A nanobody on the helix and strand of ribosomal protein bS6

The most distinctive residue of this site is a glutamate: a long, negatively charged side chain on a helix whose neighbours are mostly small, alanine and serine among them. The target is the small ribosomal subunit protein bS6 from Chloroflexota, a component of the bacterial ribosome. The binder is a nanobody, a single antibody domain that reaches its target mainly through three loops, CDR1, CDR2 and CDR3. Nothing here was measured: the structures and the binding effects alike are computational predictions.

Target sequence: MREYELTYIVRPDIDDEAVATVASRVEQTITANGGRVLKSTSWGKRRLAYPIRRYNEGTYILLRAEMADRAIREVERQLKLSEDVIRHLLVRVEEPEAAEAAVPPEPPAQPEAPAE

Starting nanobody sequence: QVQLQESGGGLVEAGGSLRLSCLGSGLTLSNFFMGWFRQAPGKEREFVASISIINSFTNYADSVKGRFTISRDNAKNTVYLQMSSLKPEDTAVYYCAGIQGGTWSVWGQGTQVTVSS

Structure prediction before any mutation:
Amino acid sequence: MREYELTYIVRPDIDDEAVATVASRVEQTITANGGRVLKSTSWGKRRLAYPIRRYNEGTYILLRAEMADRAIREVERQLKLSEDVIRHLLVRVEEPEAAEAAVPPEPPAQPEAPAE
Amino acid sequence: QVQLQESGGGLVEAGGSLRLSCLGSGLTLSNFFMGWFRQAPGKEREFVASISIINSFTNYADSVKGRFTISRDNAKNTVYLQMSSLKPEDTAVYYCAGIQGGTWSVWGQGTQVTVSS
């Protein structure tokens, strides 16, 4: 059982109601497989550093959780099969400082158009 | 049948504040993503706000960001919508809802909010 940070990007063309459904499924998969969600935060819609498929932006959701191998496998499977999640990244947290770090864990941090 | 019961609606002046409550009856709300929707006469029901199983993930419609706050009190099995800086456009029936089985499938009966000029 270790602490992980999951970042996943939801396609921008679904409404807020559907975003909540996606987030609910991720959290439920973690808890159903013996994990514990510590924090979940939305960074909102952001422009992507490069297009993914046809999308130039996406809704970033950051989540911290304690998971063992089963929960990790099921979350990865869910995210790979989801039609609404266009990208995800799961990173093991090596030290508690990652949880307290005020500096964002670095999604592409350009909430404005990257055309500058 | 009715597992969510809204309260706290009423008549309020523009610029005023109001707090809606959603009580779970036979349903433990701490296990679910919860949310608020609203429907004005002749319009489609629209999303207002949602809150995750843990209180740190909240999501708001653009039309209410900065004015409305969703929260929950799991000890009281209750979800709240604090509404501030109310506008006549906020006049609607407000519904509490929960995600069950991966969809918004649990609904209250609604509470009327009327914002006068």

Both chains are numbered sequentially from their first residue. The glutamate is the target's E27. Its helix also presents D16, E17, A20, A23 and S24, and a neighbouring strand offers V37, K39, S40, T41 and S42. In the starting design, the binder's F33 in CDR1 lay against A23, S24 and E27. From CDR2, I54 covered V37 and K39, S56 hydrogen-bonded to the backbone of S40, N59 touched D16, and F57 nestled among A23, S40, T41, S42 and I61 while pairing backbone to backbone with S40. I99 in CDR3 met S24. W104, also in CDR3, and the framework residues F37 and F47 met E17, with F47 also reaching D16.

The first variant carried a single mutation in CDR1, F33->P. It was predicted to be strongly deleterious, so the starting design remained the best design so far. F33 had rested on A23, S24 and E27; the model gave no reliable placement for P33. A likely reason is that proline has no aromatic ring to lay over this helix.

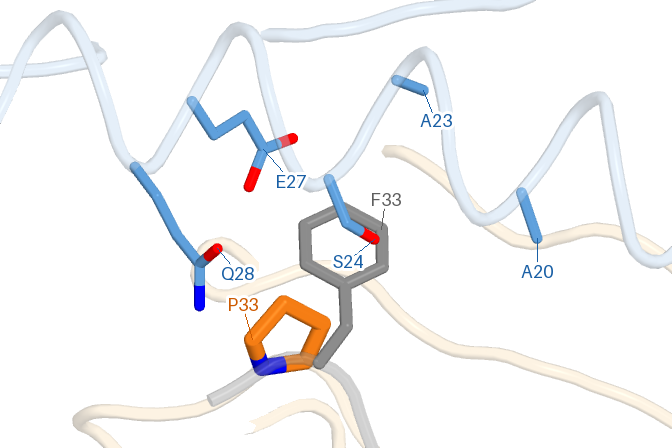
The mutation F33->P, with the old side chain in gray, the new one in orange and the target's A20, A23, S24, E27 and Q28 in blue. The close-ups each come from a single predicted structure, whose polar contacts are dashed; some don't hold up in repeat predictions, and the text doesn't count them.

The next variant, F33->L/S52->G/N59->S, joined a CDR1 change to two in CDR2. It came out far behind in the prediction and was not kept. F33 had its helix contacts, S52 only grazed E27, and N59 touched D16; none of the replacements could be placed with confidence. Leucine is greasy but not aromatic, and serine is shorter than asparagine, so either swap may have cost contact. The three cannot be separated.

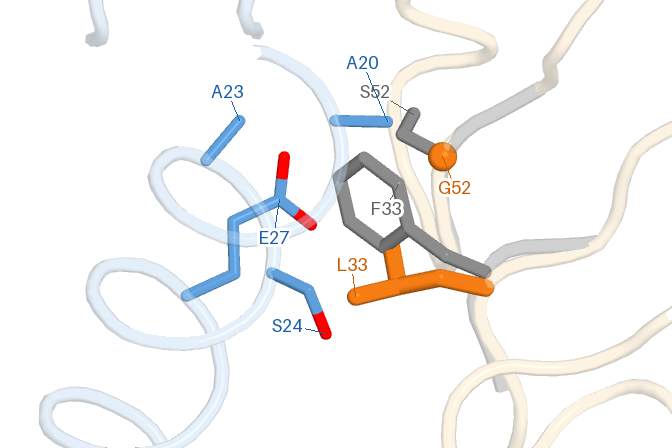
The mutations F33->L and S52->G, laid onto the earlier design's pose, near the target's A20, A23, S24 and E27.

F57->Y/N59->H/I99->G changed two CDR2 residues and one in CDR3. This variant was expected to be a weaker binder, and the starting design stood. F57 had filled the space between helix and strand, N59 had met D16, and I99 had met S24. The new contacts were not reliably modelled. Glycine has no side chain with which to replace isoleucine's, which may have contributed, but the blame cannot be assigned.

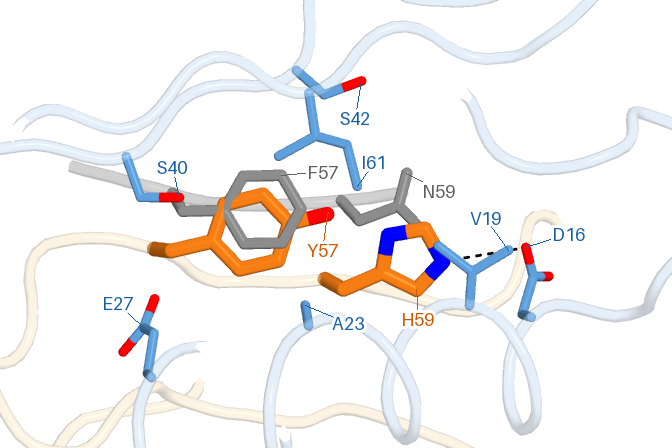
The mutations F57->Y and N59->H, near the target's D16, V19, A23, E27, S40, S42 and I61.

F33->N/S52->D/I53->V again combined CDR1 with CDR2. It was predicted to be strongly deleterious, leaving the best design so far unchanged. S52 and I53 had each made only slight contact with E27, whereas F33 lay firmly on the helix. The variant's own contacts were too uncertain to read. Aspartate shares E27's negative charge, and asparagine lacks an aromatic ring; either could have hurt.

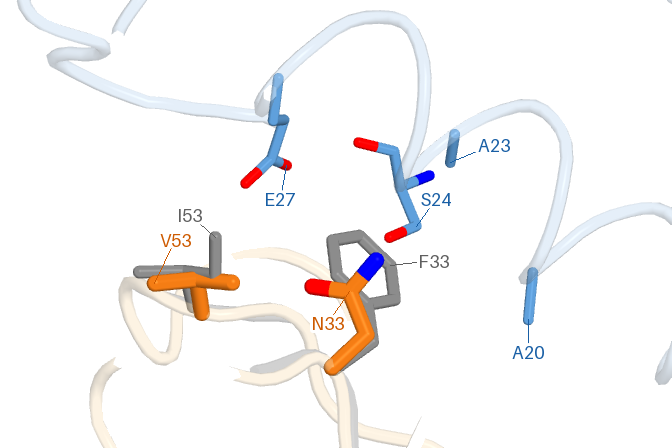
The mutations F33->N and I53->V, laid onto the earlier design's pose, near the target's A20, A23, S24 and E27.

I99->A tested CDR3 alone. The variant came out behind in the prediction and was set aside. I99 had rested on S24, and no trustworthy contact was modelled for A99. Because this was the only mutation, the loss can be tied to the position: alanine is still nonpolar but much smaller, so it probably covered less of the helix.

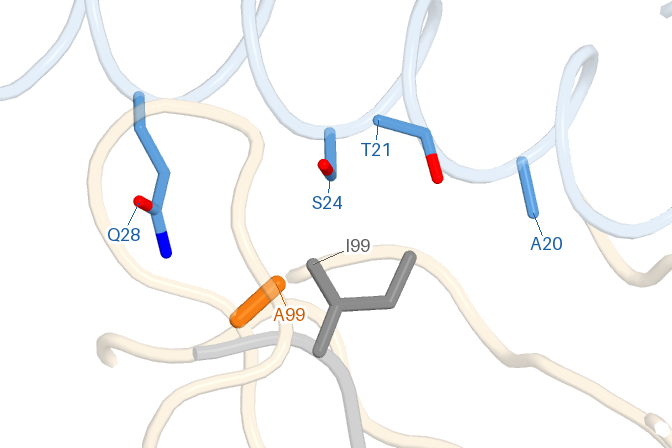
The mutation I99->A, near the target's A20, T21, S24 and Q28.

F33->D put a negative charge in CDR1. It was expected to be a far weaker binder, and the starting design was retained. The aromatic contacts with A23, S24 and E27 had no dependable successor in the model. Aspartate is both non-aromatic and of the same charge as E27, a plausible double handicap.

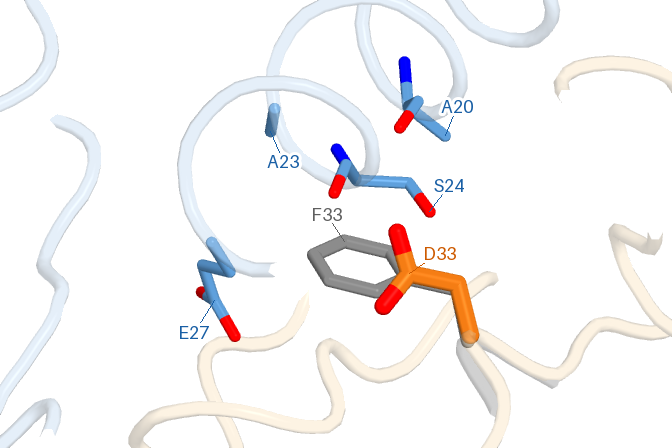
The mutation F33->D, laid onto the earlier design's pose, near the target's A20, A23, S24 and E27.

F33->N/I99->H/G102->Y altered CDR1 and two CDR3 positions. The prediction placed this variant far behind, so it was dropped. F33 and I99 had both lain on the helix, while G102 made only marginal contact with T21 and R25. No replacement had a firm position. The variant gave up two nonpolar side chains at once, which may explain the result, though not which change mattered most.

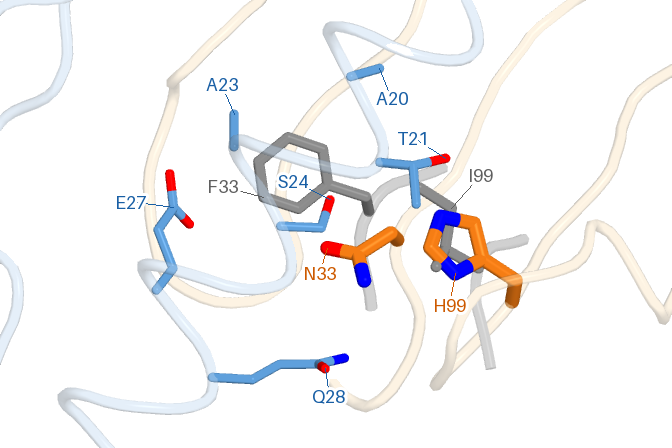
The mutations F33->N and I99->H, near the target's A20, T21, A23, S24, E27 and Q28.

I53->Q exchanged a greasy CDR2 side chain for a polar one. This variant came out ahead in the prediction and became the best design so far. Both I53 and Q53 only skimmed E27, so the direct contact hardly changed. Elsewhere, N59 gained a hydrogen bond to D16 and I99 now also touched T21. A polar side chain may simply sit more comfortably near the charged glutamate, but the contacts do not settle the matter.

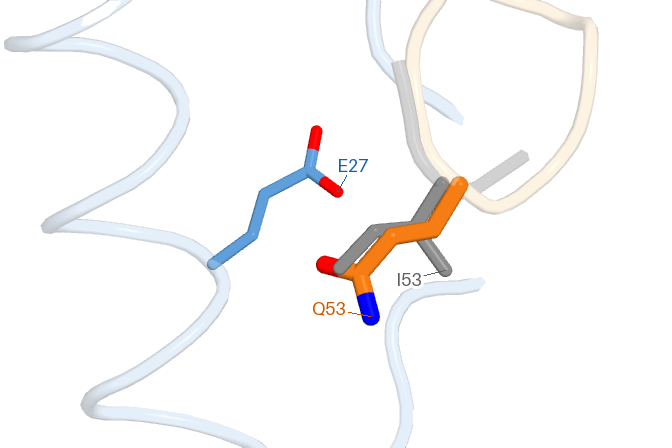
The mutation I53->Q, near the target's E27.

S56->A/F57->S/G102->D, made in that new background, touched CDR2 and CDR3. It was predicted to be deleterious, and the Q53 design stayed in place. A56 lost the hydrogen bond to the backbone of S40. S57 kept contact with S40 and bonded to its backbone, but gave up F57's contacts with A23, T41, S42 and I61 and its backbone pairing. I54 also lost contact with L38 and K39. D102 gained a salt bridge with R25, evidently not enough to offset the rest; the small, polar S57 probably filled the space poorly.

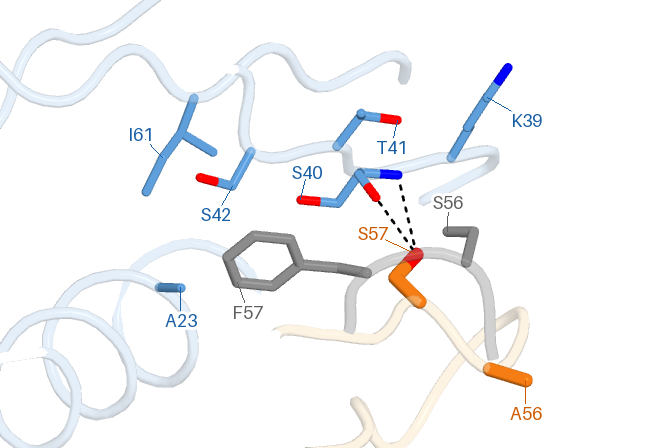
The mutations F57->S and S56->A, near the target's A23, K39, S40, T41, S42 and I61.

F33->H/I54->S/N59->Q changed one CDR1 and two CDR2 residues. The variant was expected to be a far stronger binder and became the best design so far. H33 rested on A20 and S24 in place of F33's contacts with A23, S24 and E27. I54 had covered V37, L38 and K39; S54 kept only V37 but hydrogen-bonded to E27 through both backbone and side chain. Q59 bonded to the backbone of D16 and touched A20, where N59 had bonded to D16 itself. S52 gained a hydrogen bond to E27, and Q53 one to the backbone of S24. The new polar contacts around E27 suit its charge, but credit for the large gain belongs to the set.

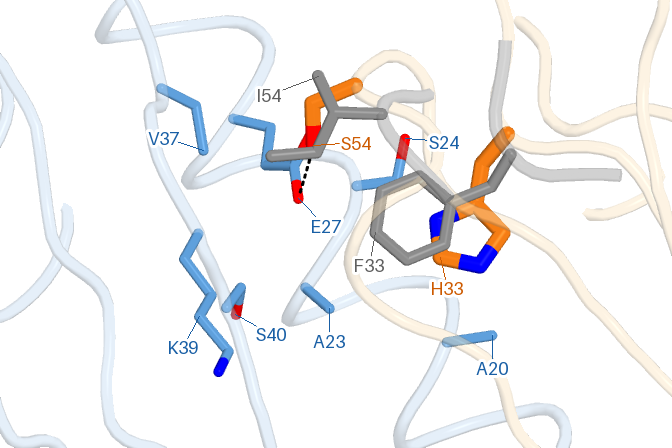
The mutations F33->H and I54->S, near the target's A20, A23, S24, E27, V37, K39 and S40.

T58->I followed, in CDR2. It was predicted to be beneficial and was carried forward. Neither T58 nor I58 had a lasting contact with the target. F57 gained contact with V19, while Q59 lost its contact with A20. Any benefit must therefore be indirect, and the contacts do not show how it arose.

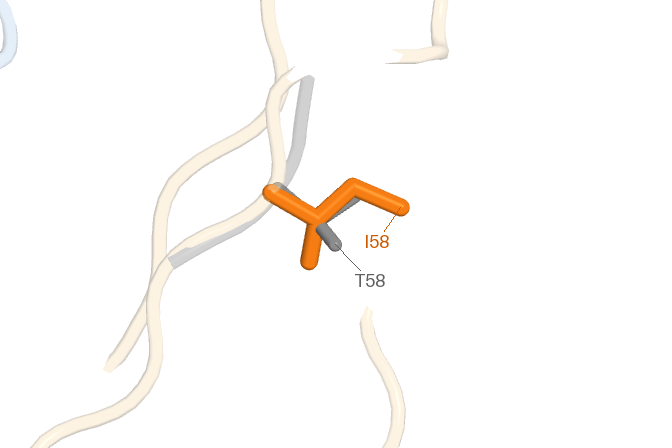
The mutation T58->I, with no target residue close enough to be drawn.

I99->S returned to CDR3. This variant fell far behind in the prediction and was rejected. I99 had by now spread over A20, T21 and S24; S99 instead made a backbone hydrogen bond to Q28. Q53 lost its hydrogen bonds to S24, Q59 lost its bond to the backbone of D16, and the binder's D62 came near D16, which carries the same charge. As with alanine, a small side chain probably could not cover the helix as isoleucine had.

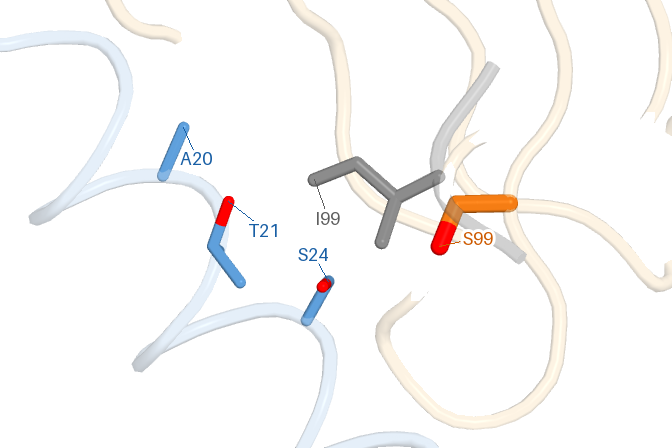
The mutation I99->S, near the target's A20, T21 and S24.

S54->E lengthened a CDR2 side chain and made it negative. It was predicted to be strongly deleterious, so S54 was kept. S54 had bonded to E27 through backbone and side chain and touched V37; E54 retained only V37. The hydrogen bonds from S52 to E27 and from Q53 to S24 vanished too. Two negative charges facing each other offer a simple explanation, with added bulk a possible contributor.

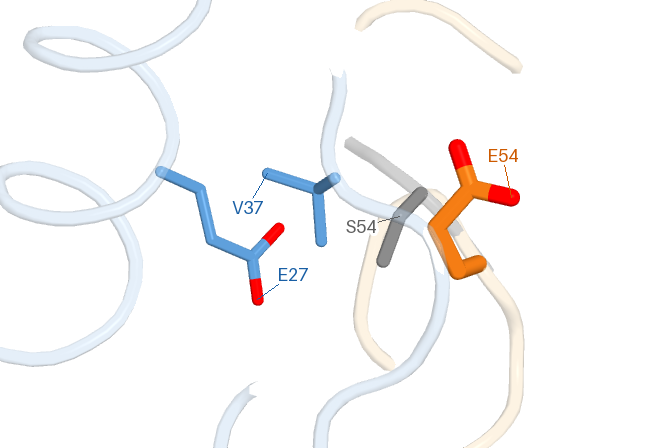
The mutation S54->E, near the target's E27 and V37.

S52->P/F57->I/I99->V replaced two CDR2 residues and one in CDR3. The variant was expected to be a much weaker binder and was discarded. S52 had bonded to E27, F57 had bridged helix and strand, and I99 had covered A20, T21 and S24. The replacements' contacts could not be trusted. Proline cannot supply serine's hydroxyl, and isoleucine is not aromatic, but these effects were not isolated.

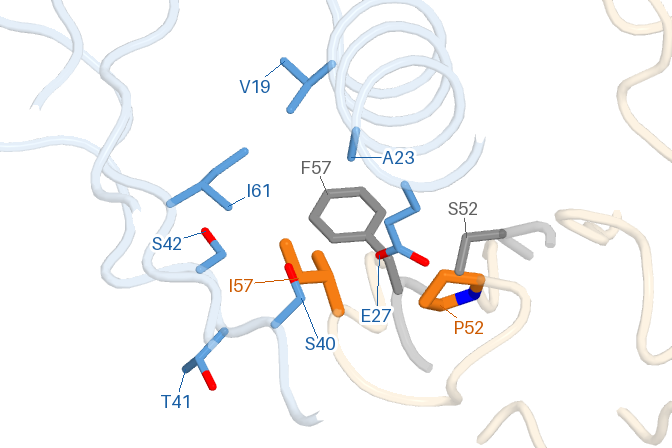
The mutations F57->I and S52->P, near the target's V19, A23, E27, S40, T41, S42 and I61.

H33->T/Q53->K/Q59->N changed CDR1 and CDR2 together. It came out far behind in the prediction, leaving the best design so far intact. T33 still met S24 and hydrogen-bonded to it, and N59 kept Q59's contacts with D16. K53, however, left S24 for Q28 and T31. S54 lost its backbone bond to E27, and both I99 and W104 lost contact with A20. The shifted lysine and the missing aromatic ring at position 33 are both plausible causes.

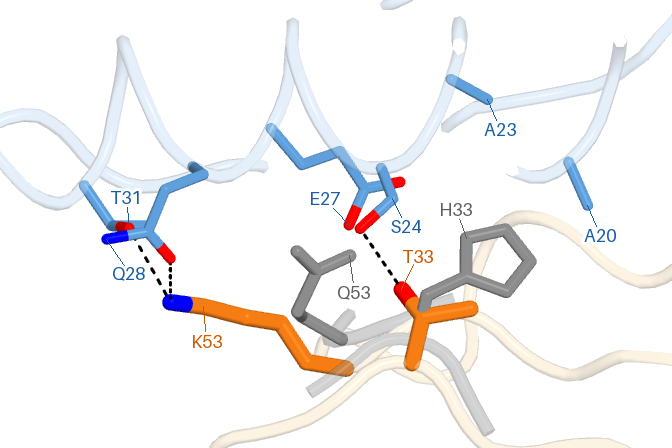
The mutations Q53->K and H33->T, near the target's A20, A23, S24, E27, Q28 and T31.

S50->D placed a negative charge at the edge of CDR2. It was predicted to be neutral, and the existing design was kept. Both S50 and D50 only brushed A20. Q59 gained contact with V19, while F57 lost V19 and T41. With so little contact at position 50, a small effect is unsurprising.

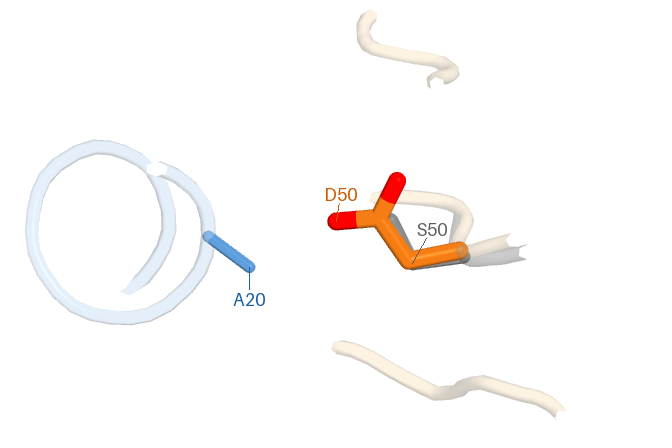
The mutation S50->D, near the target's A20.

Q53->R/S54->Q/W104->F modified two CDR2 residues and one in CDR3. This variant was predicted to be strongly deleterious and went no further. Q53 had bonded to S24, S54 to E27, and W104 to the backbone of E17 while also covering A20. None of the new side chains was placed reliably. Phenylalanine cannot make tryptophan's side-chain hydrogen bond, one possible cost among three.

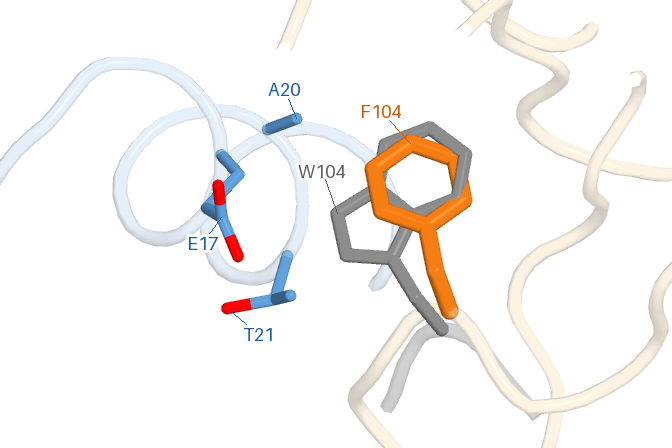
The mutation W104->F, laid onto the earlier design's pose, near the target's E17, A20 and T21.

S54->F put a large aromatic ring in CDR2. It was expected to be a far weaker binder and was not adopted. F54 lay against E27 and V37 but made neither of S54's hydrogen bonds to E27, and the bonds from S52 to E27 and Q53 to S24 were lost as well. A bulky, nonpolar ring probably could not replace a small polar group beside a charge.

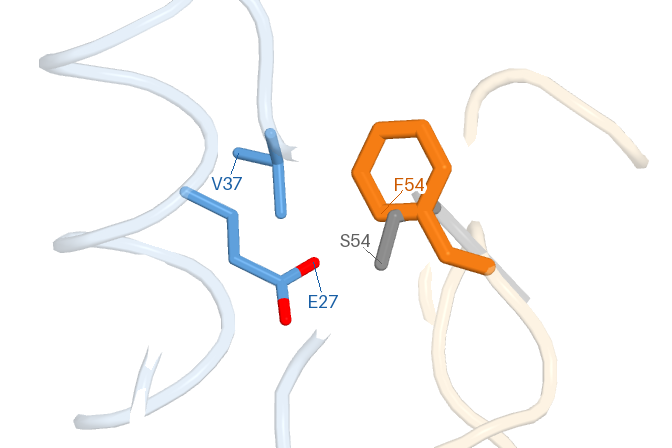
The mutation S54->F, near the target's E27 and V37.

The best design overall was therefore the one reached with T58->I. It differs from the start by F33->H, I53->Q, I54->S, T58->I and N59->Q, and is predicted to bind far more strongly, through a confidently modelled interface.

Final nanobody sequence: QVQLQESGGGLVEAGGSLRLSCLGSGLTLSNFHMGWFRQAPGKEREFVASISQSNSFIQYADSVKGRFTISRDNAKNTVYLQMSSLKPEDTAVYYCAGIQGGTWSVWGQGTQVTVSS

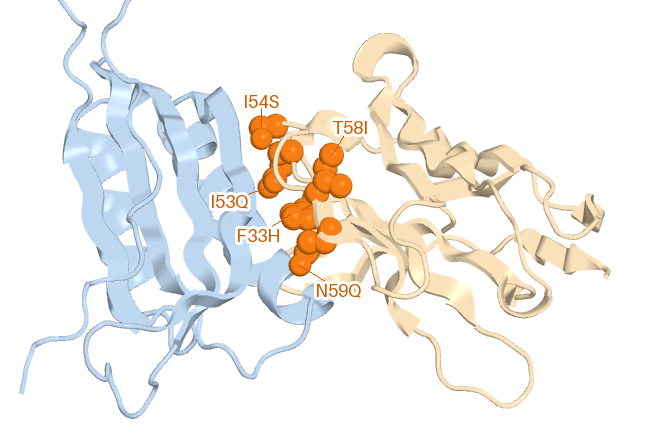
The whole final complex, with the target in pale blue, the nanobody in pale orange and the side chains that differ from the start as orange spheres.

What this target wants, according to the predictions, is a binder that covers the small residues of its helix while answering the charge of E27 with polar groups. The clearest lessons come from single mutations. Position 99 favors a large nonpolar side chain over A20, T21 and S24: alanine and serine both fell behind, and glycine, histidine and valine did so in combinations. Position 54 favors a small polar residue beside E27; glutamate and phenylalanine each cost a great deal in the final background. At position 33 an aromatic ring appears to matter. Proline and aspartate failed alone, leucine, asparagine and threonine failed in company, and histidine entered with a successful set.

Other lessons are less certain. Glutamine at 53 helped on its own, while lysine and arginine there appeared only in losing combinations. F57, bridging helix and strand, was never improved upon, but tyrosine, serine and isoleucine were each tried alongside other changes. The same caution covers S52, S56 and W104, whose hydrogen bonds to E27, S40 and E17 seem worth keeping. Glutamine at 59 suits the area around D16, though its own share of the gain is unknown. Position 58 favored isoleucine for reasons the contacts do not reveal, and position 50 tolerated aspartate without benefit. The predictions favor avoiding negative charge or bulk against E27, shrinking the side chain at 99, and trading the contacts of F57 for a single new salt bridge elsewhere.